Side-chain swaps in a minibinder against a lipocalin-family protein

The target is a lipocalin/cytosolic fatty-acid binding domain-containing protein from Autobranchia.

Target sequence: MALAEIGSSIAGTWILVKNENLDDYLKEIGVNFVLRKIAAAASSTMIISVEGDQVRIITKGPKDSDHSFKLGEEVESNDPQDNPMKATVNWEDGKLITTAKPTEGSKAKATRVERRIEGDQLIMDVSVNAVMMRRIWKKK

Starting binder: SPTPEEIIELIKKLFSFLKSLEAIKEAMELVLEEVEEEAAAGNTKEKEEQIAFAKQVIEVLEERIAQQ

A model of the two together, with the target as the first chain:
């Protein structure tokens, strides 16, 4: 059952330990160089939980977020620069997959996020266009 | 060259998560140091512009902190 698998594997409090290709990703989505350098040095905590029939994803860092999803249900969201998007979260092949698309008139770019467990780490791959970054997290 | 409006906009964004002008100034000083090190290793016009921008932001912050 998808929610049970998410709860036993992906759920938890995760501390960011490494970024790969973060600067190129942030350039691709138009982030100013000051903000890119601050992001590169920043700490971040991600809290993933299963609450009833929803998956809740909280991120704390330079920019906080708190979103809840029923699997397969499209919800309103924002990109890192507060451009509006709509996002859907699904569970497939041991991966928590977020797909997001800009709403009408938005400057956001279509984004895919894949979260999976590899050993004791959570691997988070974020892609826009031909650019992908990876964030690596350890359980708190 | 950056406009005063661009500098104020950046400071507002930084204030939303750093919560003080002093914390923003400290962060900007670290950014400036990093770009200066990059320029020493291989300077470009872009890095020169980034250094100038960071210095201008720091000057605005110093003025605002002095007025508190």
């Amino acid at each position: 059952m998808a929610l049970a698998e998410i709860g036993s594997s992906i759920a938890g409090t995760w501390i960011l330990v490494k970024n790969e290709n973060l600067d190129d990703y942030l350039k691709e989505i138009g982030v100013n160089f000051v903000l890119r350098k601050i992001a590169a040095a920043a700490s971040s905590t991600m809290i993933i939980s299963v609450e009833g029939d929803q998956v809740r994803i909280i991120t704390k860092g330079p920019k906080d977020s708190d979103h809840s999803f029923k699997l397969g249900e499209e919800v309103e969201s924002n990109d890192p620069q507060d451009n509006p998007m709509k996002a859907t979260v699904n569970w497939e092949d041991g991966k928590l997959i977020t797909t997001a698309k800009p709403t009408e008139g938005s400057k956001a770019k279509a984004t895919r996020v894949e979260r999976r467990i590899e050993g004791d780490q959570l691997i988070m791959d974020v892609s826009v266009n031909a650019v992908m970054m990876r964030r690596i997290w350890k359980k708190k | 060259s950056p406009t005063p409006e661009e500098i104020i906009e950046l400071i507002k964004k930084l204030f939303s998560f750093l919560k003080s002008l002093e914390a923003i100034k400290e962060a900007m000083e670290l950014v400036l140091e990093e770009v200066e090190e990059e320029a020493a290793a291989g300077n470009t016009k872009e890095k020169e512009e980034q250094i100038a921008f960071a210095k201008q932001v720091i000057e605005v912050l110093e003025e605002r902190i002095a007025q508190q």

All structures and binding outcomes here are computational estimates, and none has been measured.

The first design, M28W/E38D, is predicted to destabilize the complex severely. In the starting binder, Met28 rests on target Val34 and Glu38 forms a salt bridge with target Lys37; the variant has no dependable pose. A bulky indole may crowd the interface, or the shorter acid may reach less well. The starting binder remains the parent, the design on which further swaps are made.

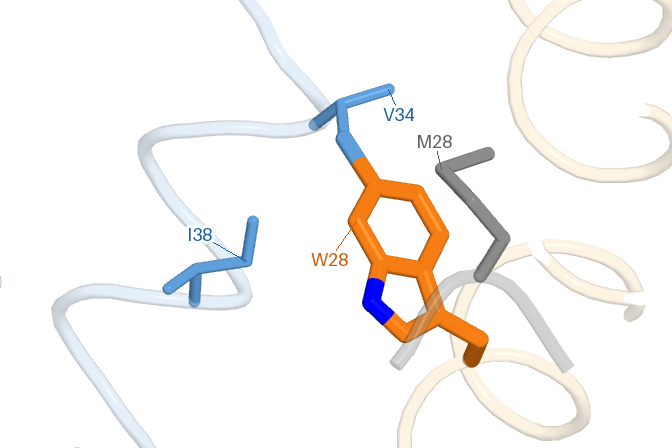
M28W beside target Val34 and Ile38, with the old side chain gray, the new one orange and target residues blue. Throughout, dashed lines are the polar contacts of just the one model drawn; the text follows the consensus of the predictions, so the two can differ.

With S16D/E34D, predicted affinity rises. Binder position 16 has no consistent target contact before or after. Asp34 keeps the salt bridge to target Lys37 but gives up the packing that the longer glutamate had there. Binder Leu14 gains contact with target Ile38, and binder Phe17 with target Gly61, perhaps reflecting a closer fit. Neither swap can be credited alone, and both pass into the new parent.

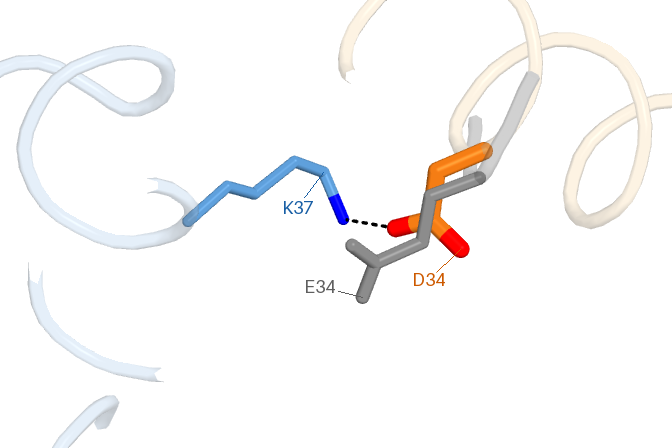
E34D beside target Lys37.

D34V/F53H is predicted to be highly damaging, and the parent stays. Valine cannot form Asp34's salt bridge to target Lys37, while histidine puts a more polar ring where Phe53 lay against target Phe33 and Val34. Either loss could explain why the binder cannot be placed reliably.

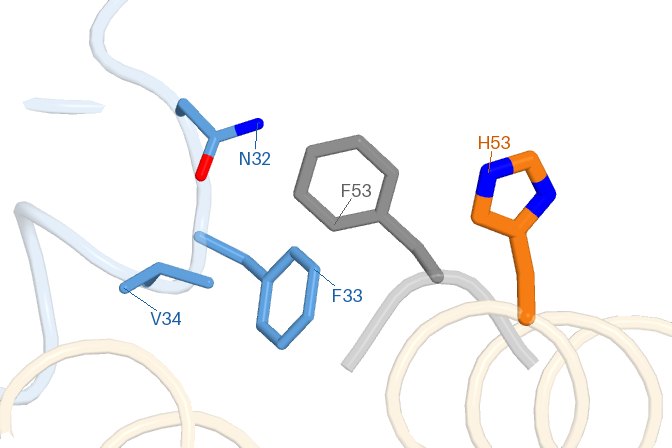
F53H laid onto the parent's pose, near target Asn32, Phe33 and Val34.

For M28W/V31S, predicted affinity falls steeply. The parent's Met28 and Val31 both touch target Val34, and Val31 also meets target Phe33 and Lys37. Enlarging one side chain while making the other small and polar plausibly spoils this hydrophobic fit, though there is no trustworthy pose to confirm it.

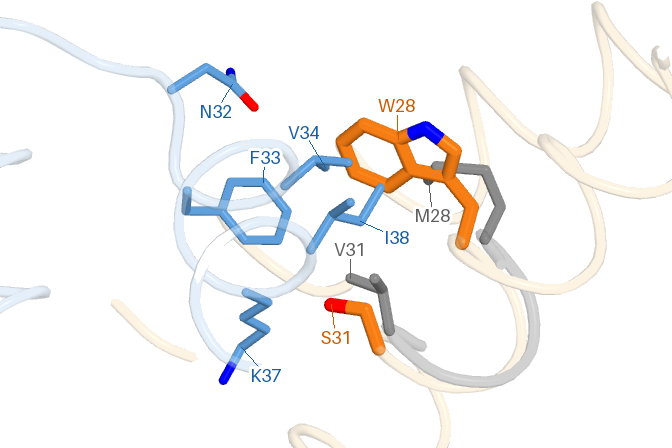
M28W/V31S laid onto the parent's pose, near target Phe33, Val34, Lys37 and Ile38.

The pair F17L/V31Y is predicted to destabilize the complex greatly. Leucine removes the ring that lay on target Ile38, Gly61 and Pro62, and tyrosine adds a large one where Val31 fitted among target Phe33, Val34 and Lys37. The new placement is uncertain, so lost packing and crowding are only possible causes.

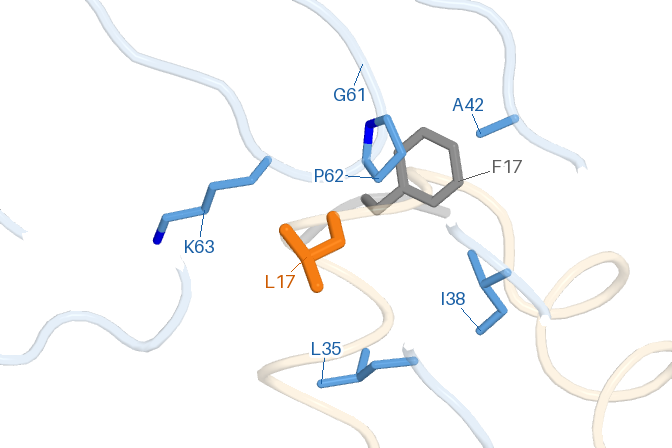
F17L near target Ile38, Gly61 and Pro62.

V35T/E38Q lowers predicted affinity. Binder Val35 packed against target Phe33 and Lys37, whereas the similarly sized but more polar threonine only grazes them. Neutral Gln38 hardly reaches target Lys37, with which the glutamate formed a salt bridge. Both packing and charge pairing seem to suffer, and neither swap is kept.

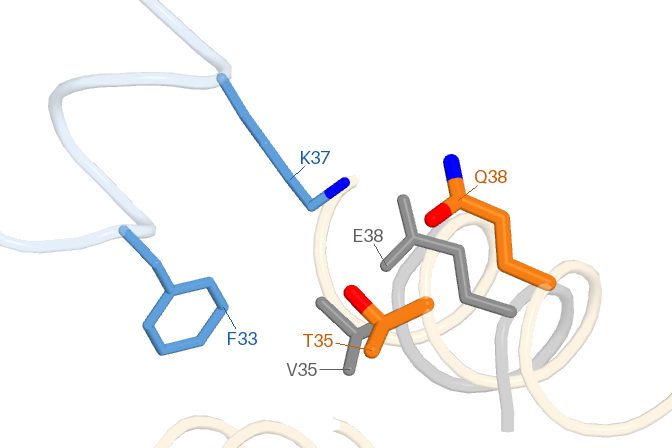
V35T/E38Q beside target Phe33 and Lys37.

At the same positions, V35Y/E38Y is predicted to be very damaging. No clear pose emerges. Two large rings replace a compact contact with target Phe33 and Lys37 and an acid paired with that lysine, and their added surface apparently cannot make up for the change in shape and charge.

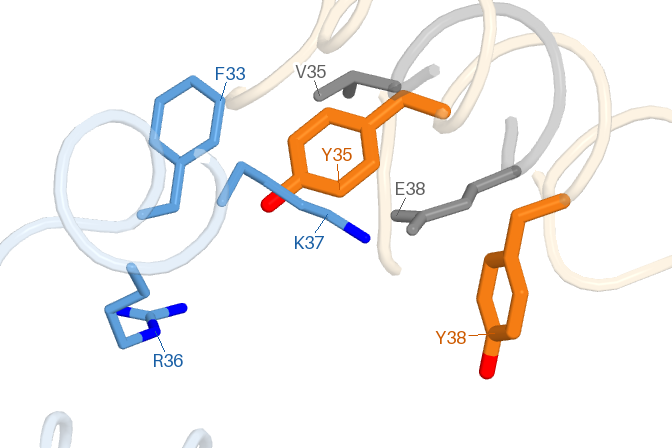
V35Y/E38Y near target Phe33, Arg36 and Lys37.

With E38Q/Q50L, predicted affinity falls sharply. The binder loses an acid facing target Lys37 and the glutamine that lay against target Phe33, and its position becomes uncertain. Leucine might seem a natural partner for a phenyl ring, but its branched shape may fit less well than the flexible glutamine.

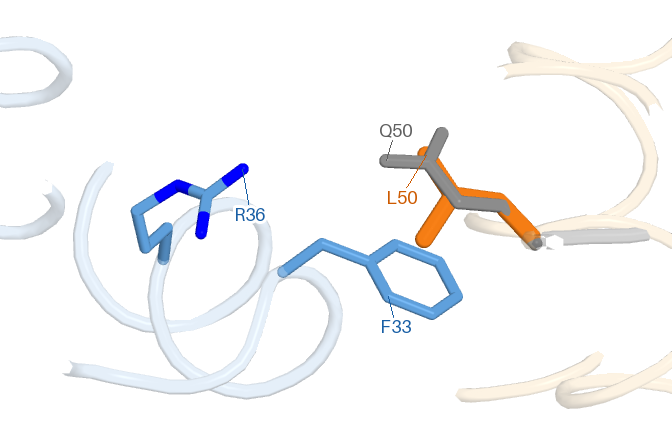
Q50L laid onto the parent's pose, near target Phe33 and Arg36.

A27V/V31S is predicted to destabilize the complex. Val27 now presses on target Ile38, which alanine only brushed, but Ser31 gives up target Phe33 and Val34 and retains just Lys37. Binder Leu14 trades target Ile38 for Val34, binder Phe17 leaves target Gly61, and binder Asp34 loses its salt bridge. The new packing probably fails to offset these losses.

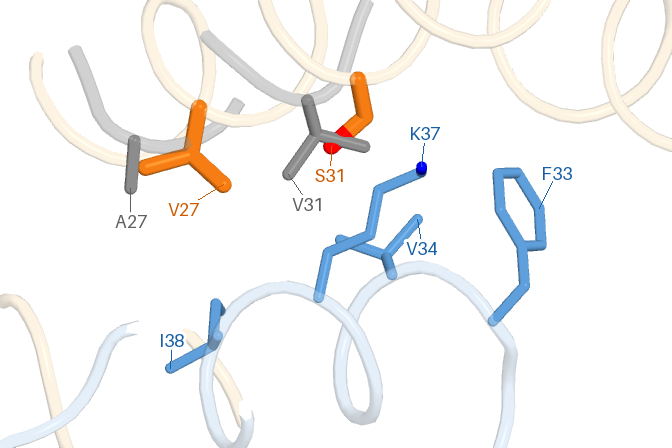
A27V/V31S near target Phe33, Val34, Lys37 and Ile38.

V35I/Q50L brings a large fall in predicted affinity. In the parent both positions touch target Phe33, and Val35 also touches target Lys37. Isoleucine adds only one carbon and leucine removes an amide, yet no convincing pose remains. Shape may matter more than added hydrophobicity around this ring.

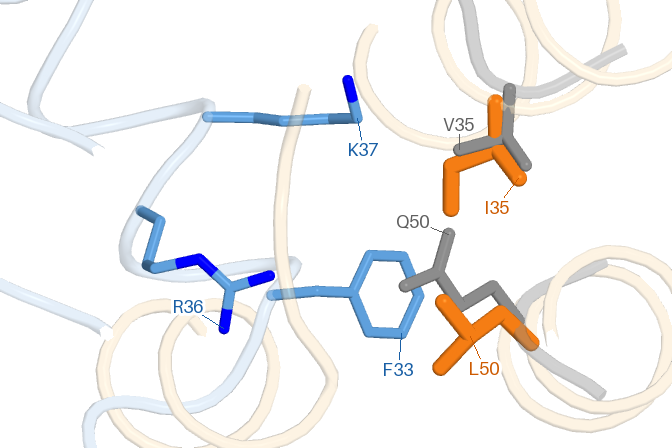
V35I/Q50L laid onto the parent's pose, near target Phe33, Arg36 and Lys37.

The related V35I/Q50V is predicted to be severely damaging. A smaller hydrophobic residue in place of the glutamine beside target Phe33 still leaves the pose unresolved. Since this design and the preceding one share Ile35, they cannot show which position is responsible.

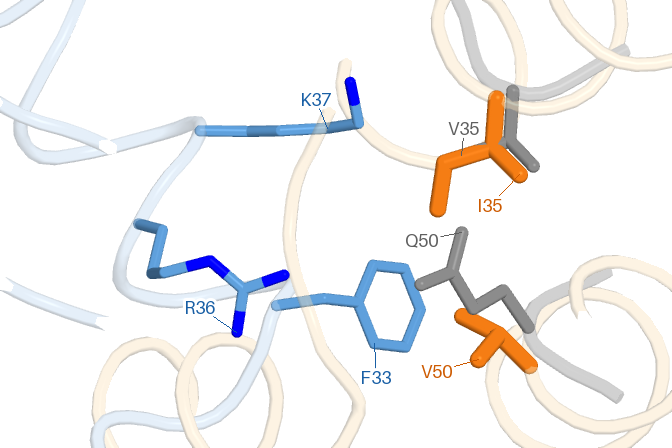
V35I/Q50V laid onto the parent's pose, near target Phe33, Arg36 and Lys37.

For K13L/Q50I, the prediction is a strongly destabilized complex, without a reliable pose. The parent's Lys13 only skims target Leu35 and Gln81, so suspicion leans toward the loss of Gln50 against target Phe33. Removing the lysine's charge could also contribute.

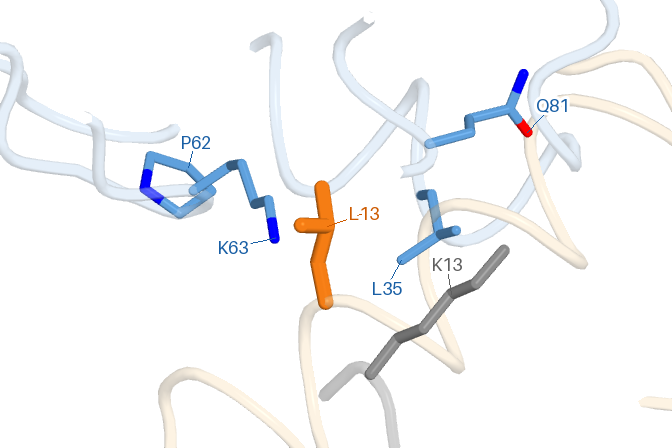
K13L laid onto the parent's pose, near target Leu35 and Gln81.

K13H/Q50F sends predicted affinity far below the parent's. Histidine replaces a lysine at the fringe of the interface, and phenylalanine could in principle stack on target Phe33, but no credible pose supports that. Aromatic and aliphatic replacements for binder Gln50 thus fare alike, although each comes with a second swap.

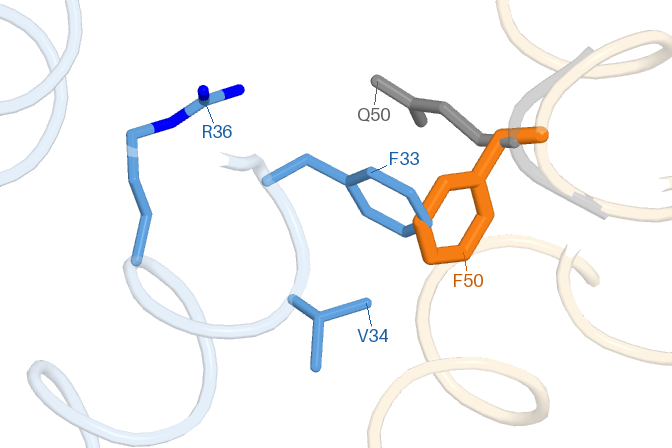
Q50F laid onto the parent's pose, near target Phe33, Val34 and Arg36.

F17W/D34Y is predicted to be damaging. Trp17 keeps the contacts with target Ile38, Gly61 and Pro62 and adds a hydrogen bond to the Gly61 backbone. Tyr34 leans on target Lys37 in place of the salt bridge, and binder Val35 loses touch with that lysine. The lost charge pair may outweigh the new hydrogen bond.

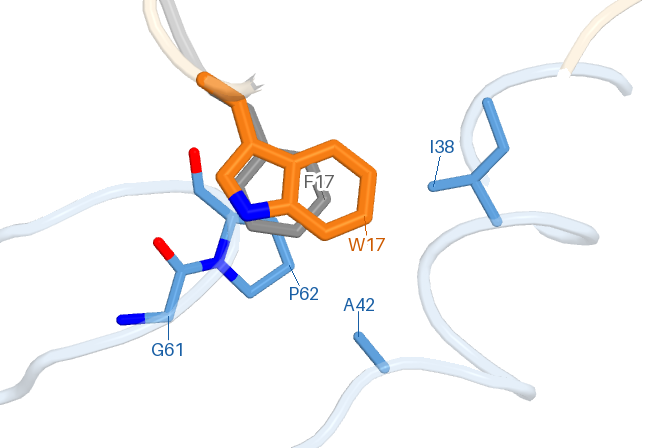
F17W near target Ile38, Ala42, Gly61 and Pro62.

With D34W/E38D, predicted affinity falls. Asp38 still forms a salt bridge with target Lys37, so the shorter acid can reach, but Trp34 offers only packing where aspartate paired with the charge. Binder Phe17 also loses target Ile38, and binder Val35 loses target Lys37. A ring again seems a poor substitute for the acid, and the S16D/E34D parent stays.

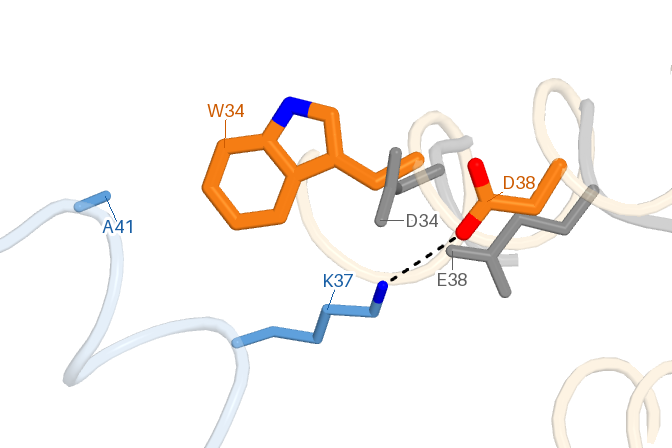
D34W/E38D near target Lys37 and Ala41.

V31E/V35Q is predicted to destabilize the complex. Glu31 touches target Phe33 and Lys37 without forming a salt bridge and loses target Val34, while Gln35 keeps only target Phe33. The binder shifts: its Phe17 backbone hydrogen-bonds to target Ser43, its Leu14 moves from target Leu35 to Pro62, and its Leu10 leaves target Val34 and Leu35. These polar swaps appear to cost more hydrophobic contact than the new bonds repay.

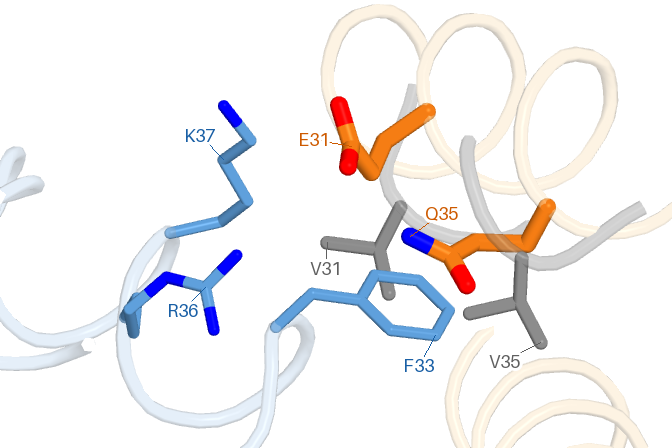
V31E/V35Q near target Phe33, Arg36 and Lys37, with the parent laid onto the new pose.

L14R/V31I is predicted to stabilize the complex greatly. Leu14 had packed against target Leu35 and Ile38, whereas Arg14 only brushes target Pro62, Lys63 and Pro80. Ile31 keeps target Val34 and Lys37 and exchanges Phe33 for Ile38. The binder moves, bringing its Pro2 onto target Asn32 and its Ile7 onto target Asn32 and Val34, while its Leu10 leaves target Val34 and its Phe17 leaves target Ile38 and Gly61. The gain may come from this reseating and from isoleucine's longer hydrophobic reach, but neither swap is tested alone. Both are kept.

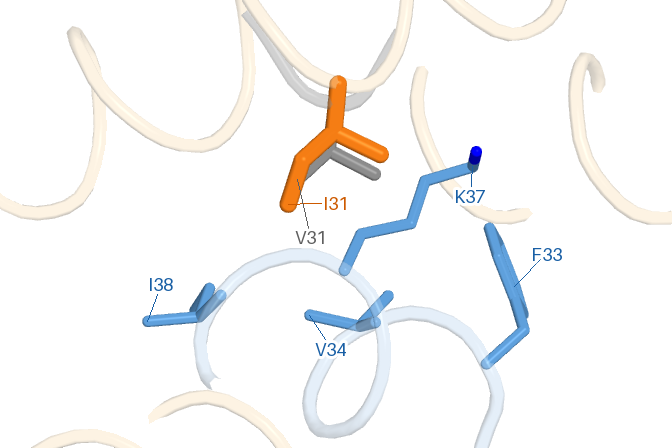
V31I near target Phe33, Val34, Lys37 and Ile38.

The best design overall is L14R/S16D/V31I/E34D, with a confidently modelled interface and predicted affinity far above that of the start.

Final binder: SPTPEEIIELIKKRFDFLKSLEAIKEAMELILEDVEEEAAAGNTKEKEEQIAFAKQVIEVLEERIAQQ

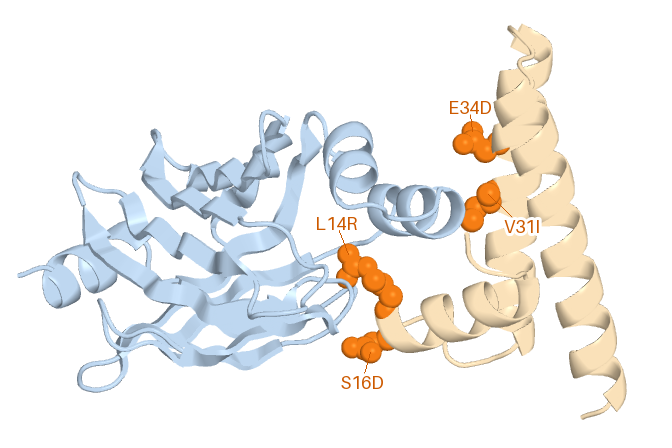
The final complex, with the target pale blue, the binder pale orange and side chains that differ from the start as orange spheres.

The predictions favor a binder that covers the target's helical Phe33, Val34, Leu35 and Ile38 with well-fitted hydrophobic side chains. In the final model these are binder Ile7, Leu10, Ile11, Phe15, Leu18, Met28, Ile31 and Phe53, joined by Gln50 against target Phe33. They also favor acids at binder positions 34 and 38, both paired with target Lys37. Binder Phe17 rests on target Ala42 and Pro62, binder Asp16 hydrogen-bonds to the backbone of target Pro62 and Asp64 despite the nearby like charge, and binder Lys13 forms a salt bridge with target Asp82.

Because every swap comes paired, the advice on what to avoid is inferred. The predictions favor a medium aliphatic residue at binder position 31 over serine, glutamate or tyrosine. They disfavor removing the charge at binder position 34 or 38, tryptophan at 28, polar or larger replacements for Val35, and hydrophobic replacements for Gln50.